Client: The target is O-acetyl-ADP-ribose deacetylase (Regulator of RNase III): MIQLRSGNITEQRVEALVNPINCHGMLEPGPALQFRKAFPANFVSYRRACRLRKIPLEEPYVVPLTPEEKDRPRYIFNLPIKRTGRRPAQPENIRKGLAALVRTCRDLGVHSIALPPLGMEPGGLDWDSIQKILTDAFAKSGLEVTLVHPAQES

The starting minibinder is: MDDVADEVRALQEVLRALGITSDEQLDAVDIEVVDLDDDELAIVVKFPDRPPRVFRFRRRGRARARAARR

Predicted structure:
Amino acid sequence: MIQLRSGNITEQRVEALVNPINCHGMLEPGPALQFRKAFPANFVSYRRACRLRKIPLEEPYVVPLTPEEKDRPRYIFNLPIKRTGRRPAQPENIRKGLAALVRTCRDLGVHSIALPPLGMEPGGLDWDSIQKILTDAFAKSGLEVTLVHPAQES
Amino acid sequence: MDDVADEVRALQEVLRALGITSDEQLDAVDIEVVDLDDDELAIVVKFPDRPPRVFRFRRRGRARARAARR
Repeated sequence: MIQLRSGNITEQRVEALVNPINCHGMLEPGPALQFRKAFPANFVSYRRACRLRKIPLEEPYVVPLTPEEKDRPRYIFNLPIKRTGRRPAQPENIRKGLAALVRTCRDLGVHSIALPPLGMEPGGLDWDSIQKILTDAFAKSGLEVTLVHPAQES
Repeated sequence: MDDVADEVRALQEVLRALGITSDEQLDAVDIEVVDLDDDELAIVVKFPDRPPRVFRFRRRGRARARAARR
């Protein structure tokens, strides 16, 4: 079941936050800026891993957190869904990344996640396409999924 | 996983110690993580206009396992 919310993804009270990245660790507009601002150590860590070529496409880079509040996330899943920042994420890479994400959640005992709309950059997927991909990926996963879109700025 | 947890903890401490809290401050420095040996890592912060700062940290996972084997 996917719940929709608007706002800042880094403020969600779930067990893990999903941060879409590229394999080169290049900072892109959108949710990545929210993650860098809220979790600068996460940004430095995954960018280093990308520079060392230790983050394969479609495989989550897991950053454990030590929250002081019980409802705050225990992990950030940095999910590379494109190789570079030059092109929109492709549906097949998103699907494979989400499948790996579901396995990661199972392995870590994570039951709730929040993610931004993946692949909705200019030239990318529309809302209906992304919702279908997410619904298919999380069907039968047992996860509580929150899809967070940014608050609209006119 | 344990190595990433140690790295992120070290990074958080360094960023706090240097007062790096904004995107502009983070963009102004280059931060490297260096594995010194099995028990230690270093965080190297490079500035454009002054000498680098080096911070050393003991790994919790590896340090406990190594101490238990001594």

Consultant: The structures and binding effects discussed here may be plausible, but all are computed rather than measured.

Client: The first round is Ala5→Ser in the binder's first helix, where alanine rests against the target's Pro64. What happens?

Consultant: It is predicted to bind more weakly than the starting design, and no reliable bound arrangement emerges. A polar hydroxyl may be a poor partner for the nonpolar proline ring.

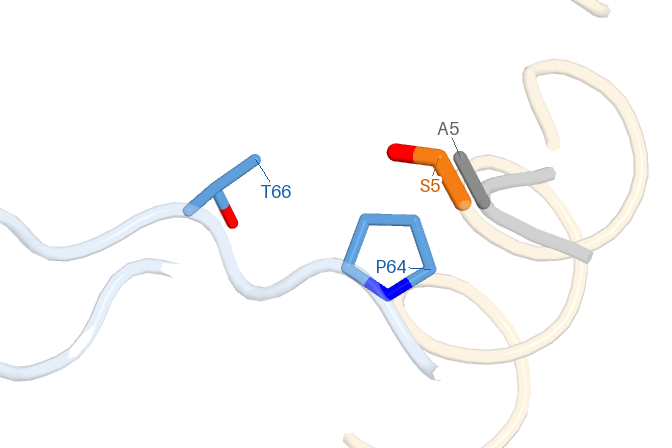
Ala5→Ser near the target's Pro64 and Thr66, with the old side chain gray, the new one orange and target residues blue. Only one of the repeated predictions is pictured each time, with dashes for its possible hydrogen bonds; the text counts only contacts that most of the models share.

Client: What about Val33→Tyr, in the binder's first strand? Valine lies against the target's Arg48 and makes a backbone hydrogen bond to it.

Consultant: That brings a large predicted loss. The binder's placement becomes uncertain, perhaps because the bulky ring keeps the strand from approaching closely enough for that bond.

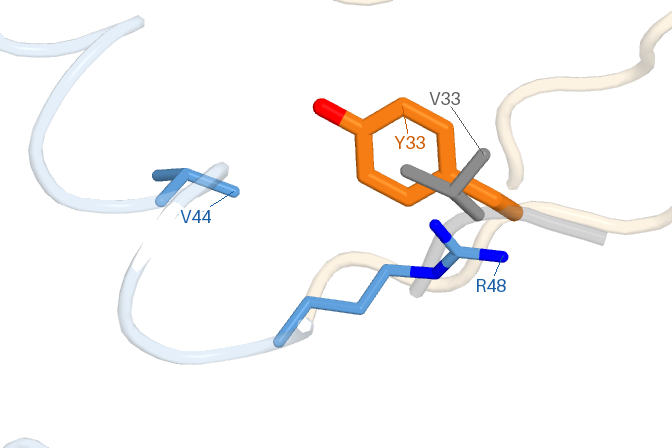
Val33→Tyr with the target's Val44 and Arg48.

Client: And Leu15→Trp? This first-helix leucine touches the target's Pro40 and Ala41.

Consultant: It underperforms by a wide margin in silico. There are no dependable new contacts to read, but tryptophan's double ring is probably too large for this spot.

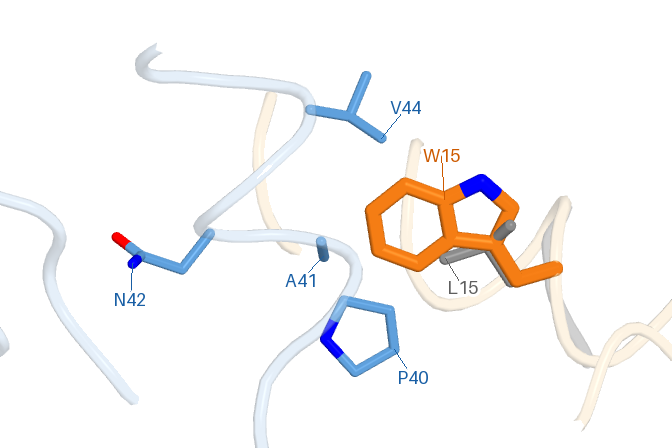
Leu15→Trp laid onto the earlier design's pose, with the target's Pro40, Ala41, Asn42 and Val44.

Client: Next is Ala68→Arg, in a binder loop with no lasting target contact.

Consultant: Predicted binding is essentially unchanged, so alanine stays. Arginine finds no steady partner either, which suggests this position lies outside the interface.

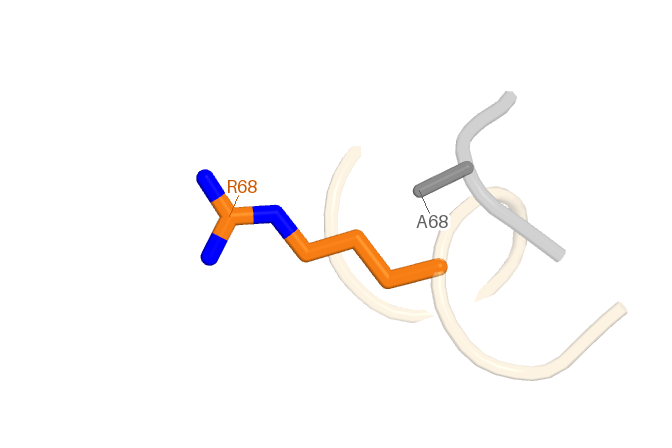
Ala68→Arg, with no target residue close enough to draw.

Client: How does Leu15→Phe fare, again replacing the leucine beside the target's Pro40 and Ala41?

Consultant: It comes out about level in silico and is not kept. Phenylalanine meets the same two residues, while the binder's Leu11 loses touch with the target's Ser45. A plain ring apparently fits without adding anything useful.

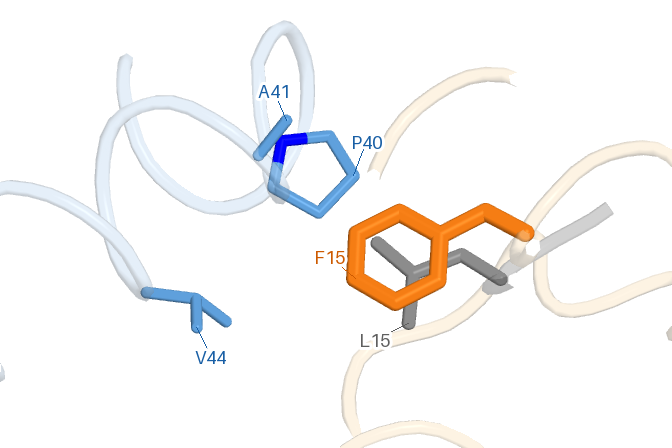
Leu15→Phe with the target's Pro40, Ala41 and Val44.

Client: Asp27→Asn alters the binder's second helix, where aspartate forms a salt bridge with the target's Arg36. What follows?

Consultant: A predicted loss, with the binder's position left in doubt. Asparagine is similar in size but neutral, so the negative charge facing arginine is probably what matters.

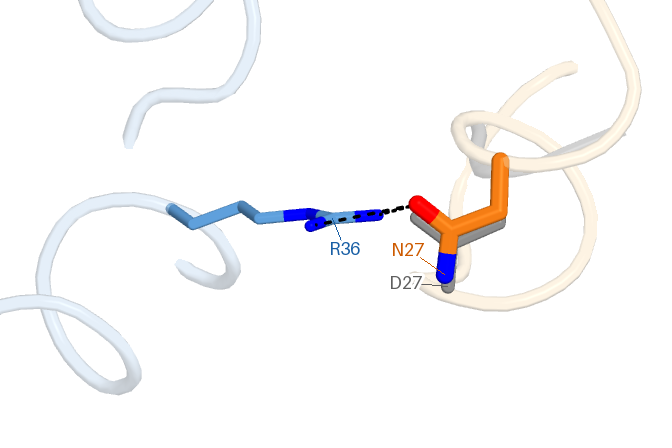
Asp27→Asn with the target's Arg36.

Client: What does Ala5→Thr do to the alanine contact with the target's Pro64?

Consultant: The variant underperforms in silico. Threonine only grazes Pro64 despite being larger. Together with serine, this suggests that a hydroxyl suits the site poorly, and both residues also favor helices less than alanine does.

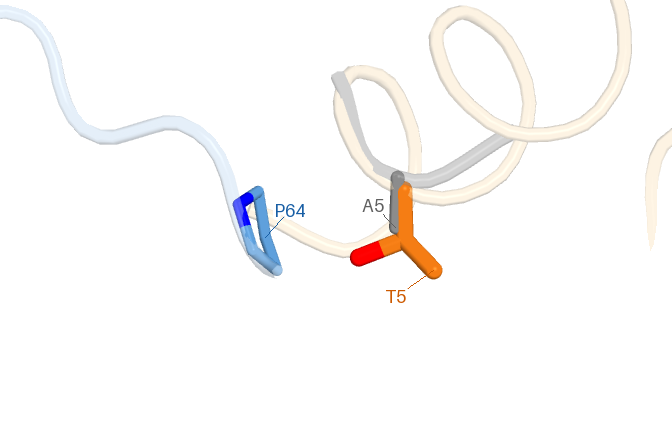
Ala5→Thr with the target's Pro64.

Client: And Val33→Asp, where the binder's strand lies against and hydrogen-bonds to the target's Arg48?

Consultant: It is predicted to bind more weakly. Although an acid near arginine sounds attractive, no trustworthy complex results. Since tyrosine also loses, the site probably prefers a compact, nonpolar side chain, and valine's branching is well suited to strands.

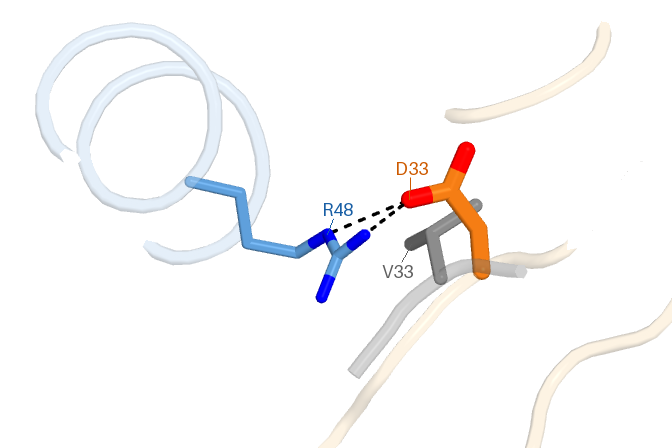
Val33→Asp with the target's Arg48.

Client: Next is Leu26→Phe in the binder's second helix. Leucine leans on the target's Arg36.

Consultant: This is predicted to bind more tightly and replaces the starting design as the best design so far. Phenylalanine keeps Arg36 and also reaches the target's Pro40, Phe43 and Val44. The binder's Leu11 and Ile31 lose their contacts with the target's Ser45 and Val44, respectively, but covering this hydrophobic patch seems to outweigh that.

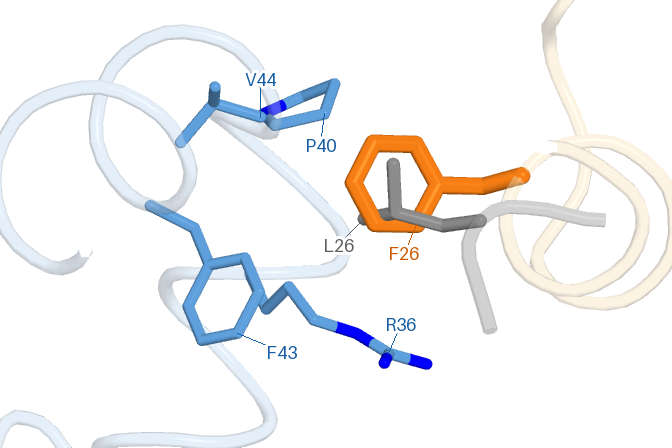
Leu26→Phe with the target's Arg36, Pro40, Phe43 and Val44.

Client: With Phe26 carried forward, what about Leu15→Tyr? The leucine now touches the target's Pro40.

Consultant: The predicted loss is large, and the binder has no clear placement. Phenylalanine is tolerated here, so tyrosine's hydroxyl may add too much length or be buried without a partner. That comparison is imperfect, because only the tyrosine variant carries Phe26.

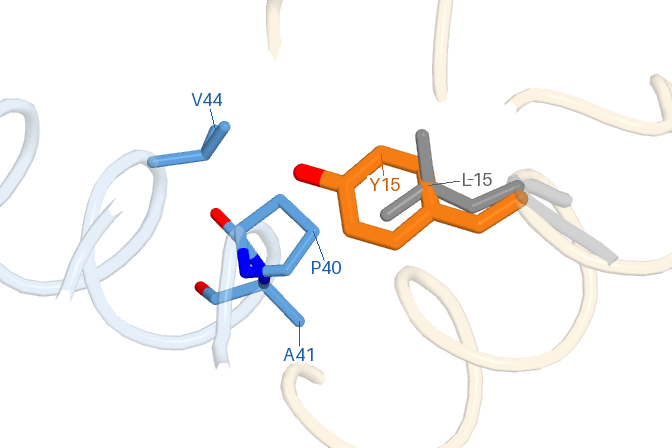
Leu15→Tyr laid onto the earlier design's pose, with the target's Pro40, Ala41 and Val44.

Client: How about Asp23→Lys? In the best design so far, this second-helix aspartate just brushes the target's Arg36 and Lys37.

Consultant: It underperforms in silico. Lysine puts a positive charge close to Arg36, making repulsion the likely cause. The binder's Ile31 gains contact with the target's Val44 and a backbone hydrogen bond to its Arg47, apparently too little to compensate.

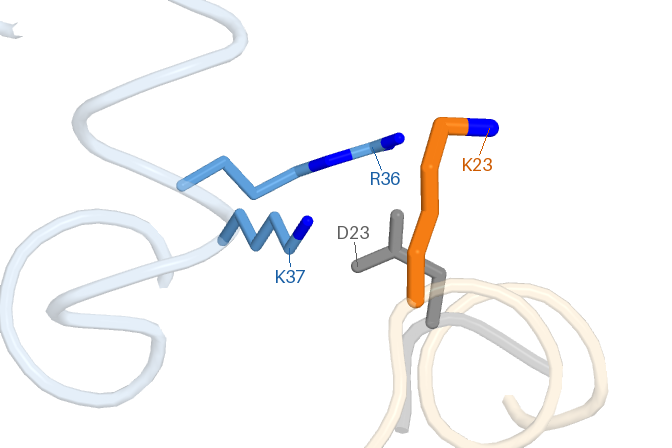
Asp23→Lys with the target's Arg36 and Lys37.

Client: Then comes Glu7→Tyr in the binder's first helix. Glutamate hydrogen-bonds to the target's Ser45 and forms a salt bridge with its Arg48.

Consultant: The variant is predicted to bind far more weakly. Its bound structure is uncertain, but a neutral ring cannot supply the salt bridge and may also crowd the site.

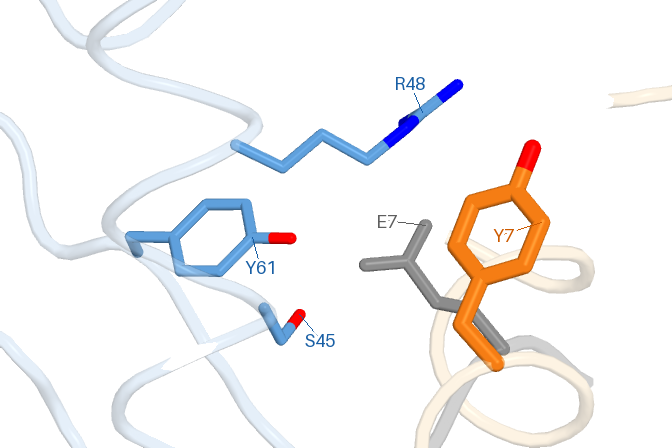
Glu7→Tyr with the target's Ser45, Arg48 and Tyr61.

Client: What about Leu11→Val, where the binder's first helix meets the target's Ala41 and Val44?

Consultant: It outperforms the best design so far in silico and is kept. Valine holds both contacts, while the binder's Gln12 now touches Ala41 and its Ile31 touches Val44. The shorter side chain may let its neighbors settle closer to the target.

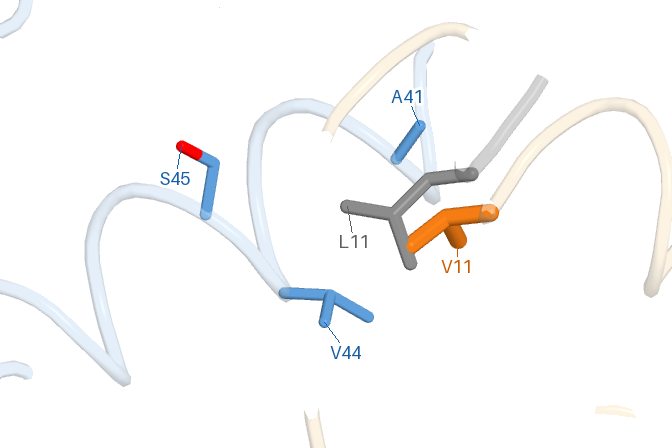
Leu11→Val with the target's Ala41, Val44 and Ser45.

Client: On top of Leu11→Val/Leu26→Phe, what does Ile31→Val do? This first-strand isoleucine sits against the target's Val44.

Consultant: It gives a predicted gain and is carried forward. Valine retains Val44 and adds a backbone hydrogen bond to the target's Arg47, and the binder's Asp23 regains a salt bridge with the target's Arg36. Removing a methyl group plausibly lets the strand draw nearer.

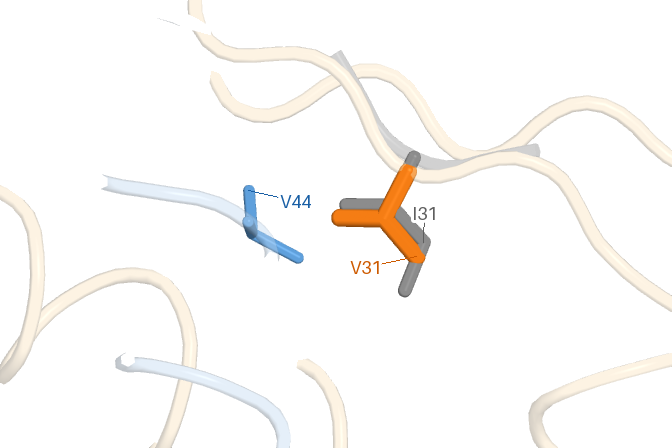
Ile31→Val with the target's Val44.

Client: And Val11→Phe, replacing the valine against the target's Ala41 and Val44?

Consultant: That underperforms heavily in silico. The ring touches both residues and the target's Ser45, but the binder's Val4 and Asp23 lose contact with the target's Pro64 and Lys37, respectively. The binder's Asp30 also loses a salt bridge to the target's Arg47. Bulk here probably wedges the surfaces apart.

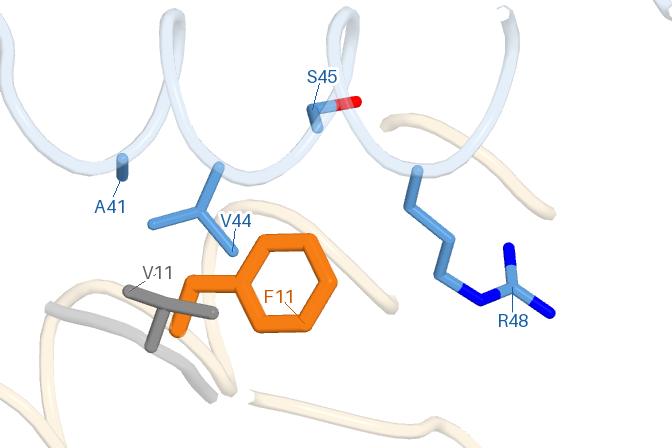
Val11→Phe with the target's Ala41, Val44, Ser45 and Arg48.

Client: How does Phe26→Glu fare? The ring covers the target's Arg36, Pro40, Phe43 and Val44.

Consultant: It is predicted to bind much more weakly, with no convincing bound arrangement. Glutamate could in principle pair with Arg36, but it likely places a charge on a largely nonpolar patch that leucine, and especially phenylalanine, suit better.

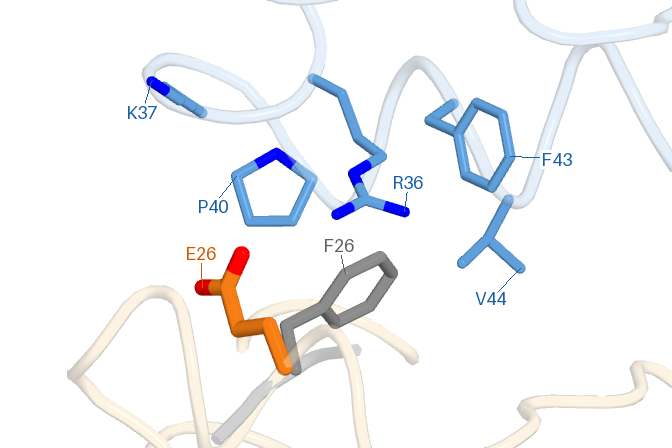
Phe26→Glu laid onto the earlier design's pose, with the target's Arg36, Lys37, Pro40, Phe43 and Val44.

Client: Which design is best overall?

Consultant: The one carrying Leu11→Val/Leu26→Phe/Ile31→Val. It far outperforms the starting design in silico, and its interface is predicted with confidence. Its sequence is: MDDVADEVRAVQEVLRALGITSDEQFDAVDVEVVDLDDDELAIVVKFPDRPPRVFRFRRRGRARARAARR

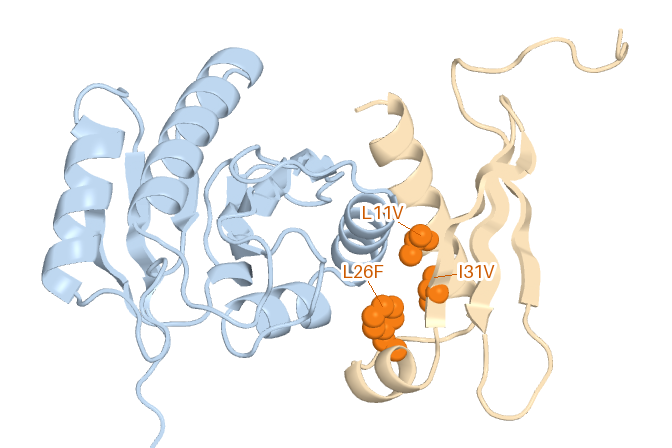
The whole final complex, with the target pale blue, the binder pale orange and the side chains from Leu11→Val/Leu26→Phe/Ile31→Val as orange spheres.

Client: So what does this target want from a binder?

Consultant: The predictions favor an aromatic ring at binder position 26, over the target's Pro40, Phe43 and Val44, and compact valines at binder positions 11, 31 and 33. The latter two make backbone hydrogen bonds to the target's Arg47 and Arg48.

They also favor acids facing the target's arginines: the binder's Asp23 and Asp27 pair with Arg36, its Asp30 with Arg47, and its Glu7 and Asp35 with Arg48. The binder's nonpolar Met1, Val4 and Val8 cover the target strand from Tyr61 to Pro64, though no edit tests these three, Asp30 or Asp35.

On the binder, the predictions disfavor large rings at 7, 11 and 33, tryptophan or tyrosine at 15, and serine or threonine at 5. Charge needs the same care, with predicted losses for a positive residue at 23, a neutral amide at 27, and acids at 26 or 33, even with an arginine nearby.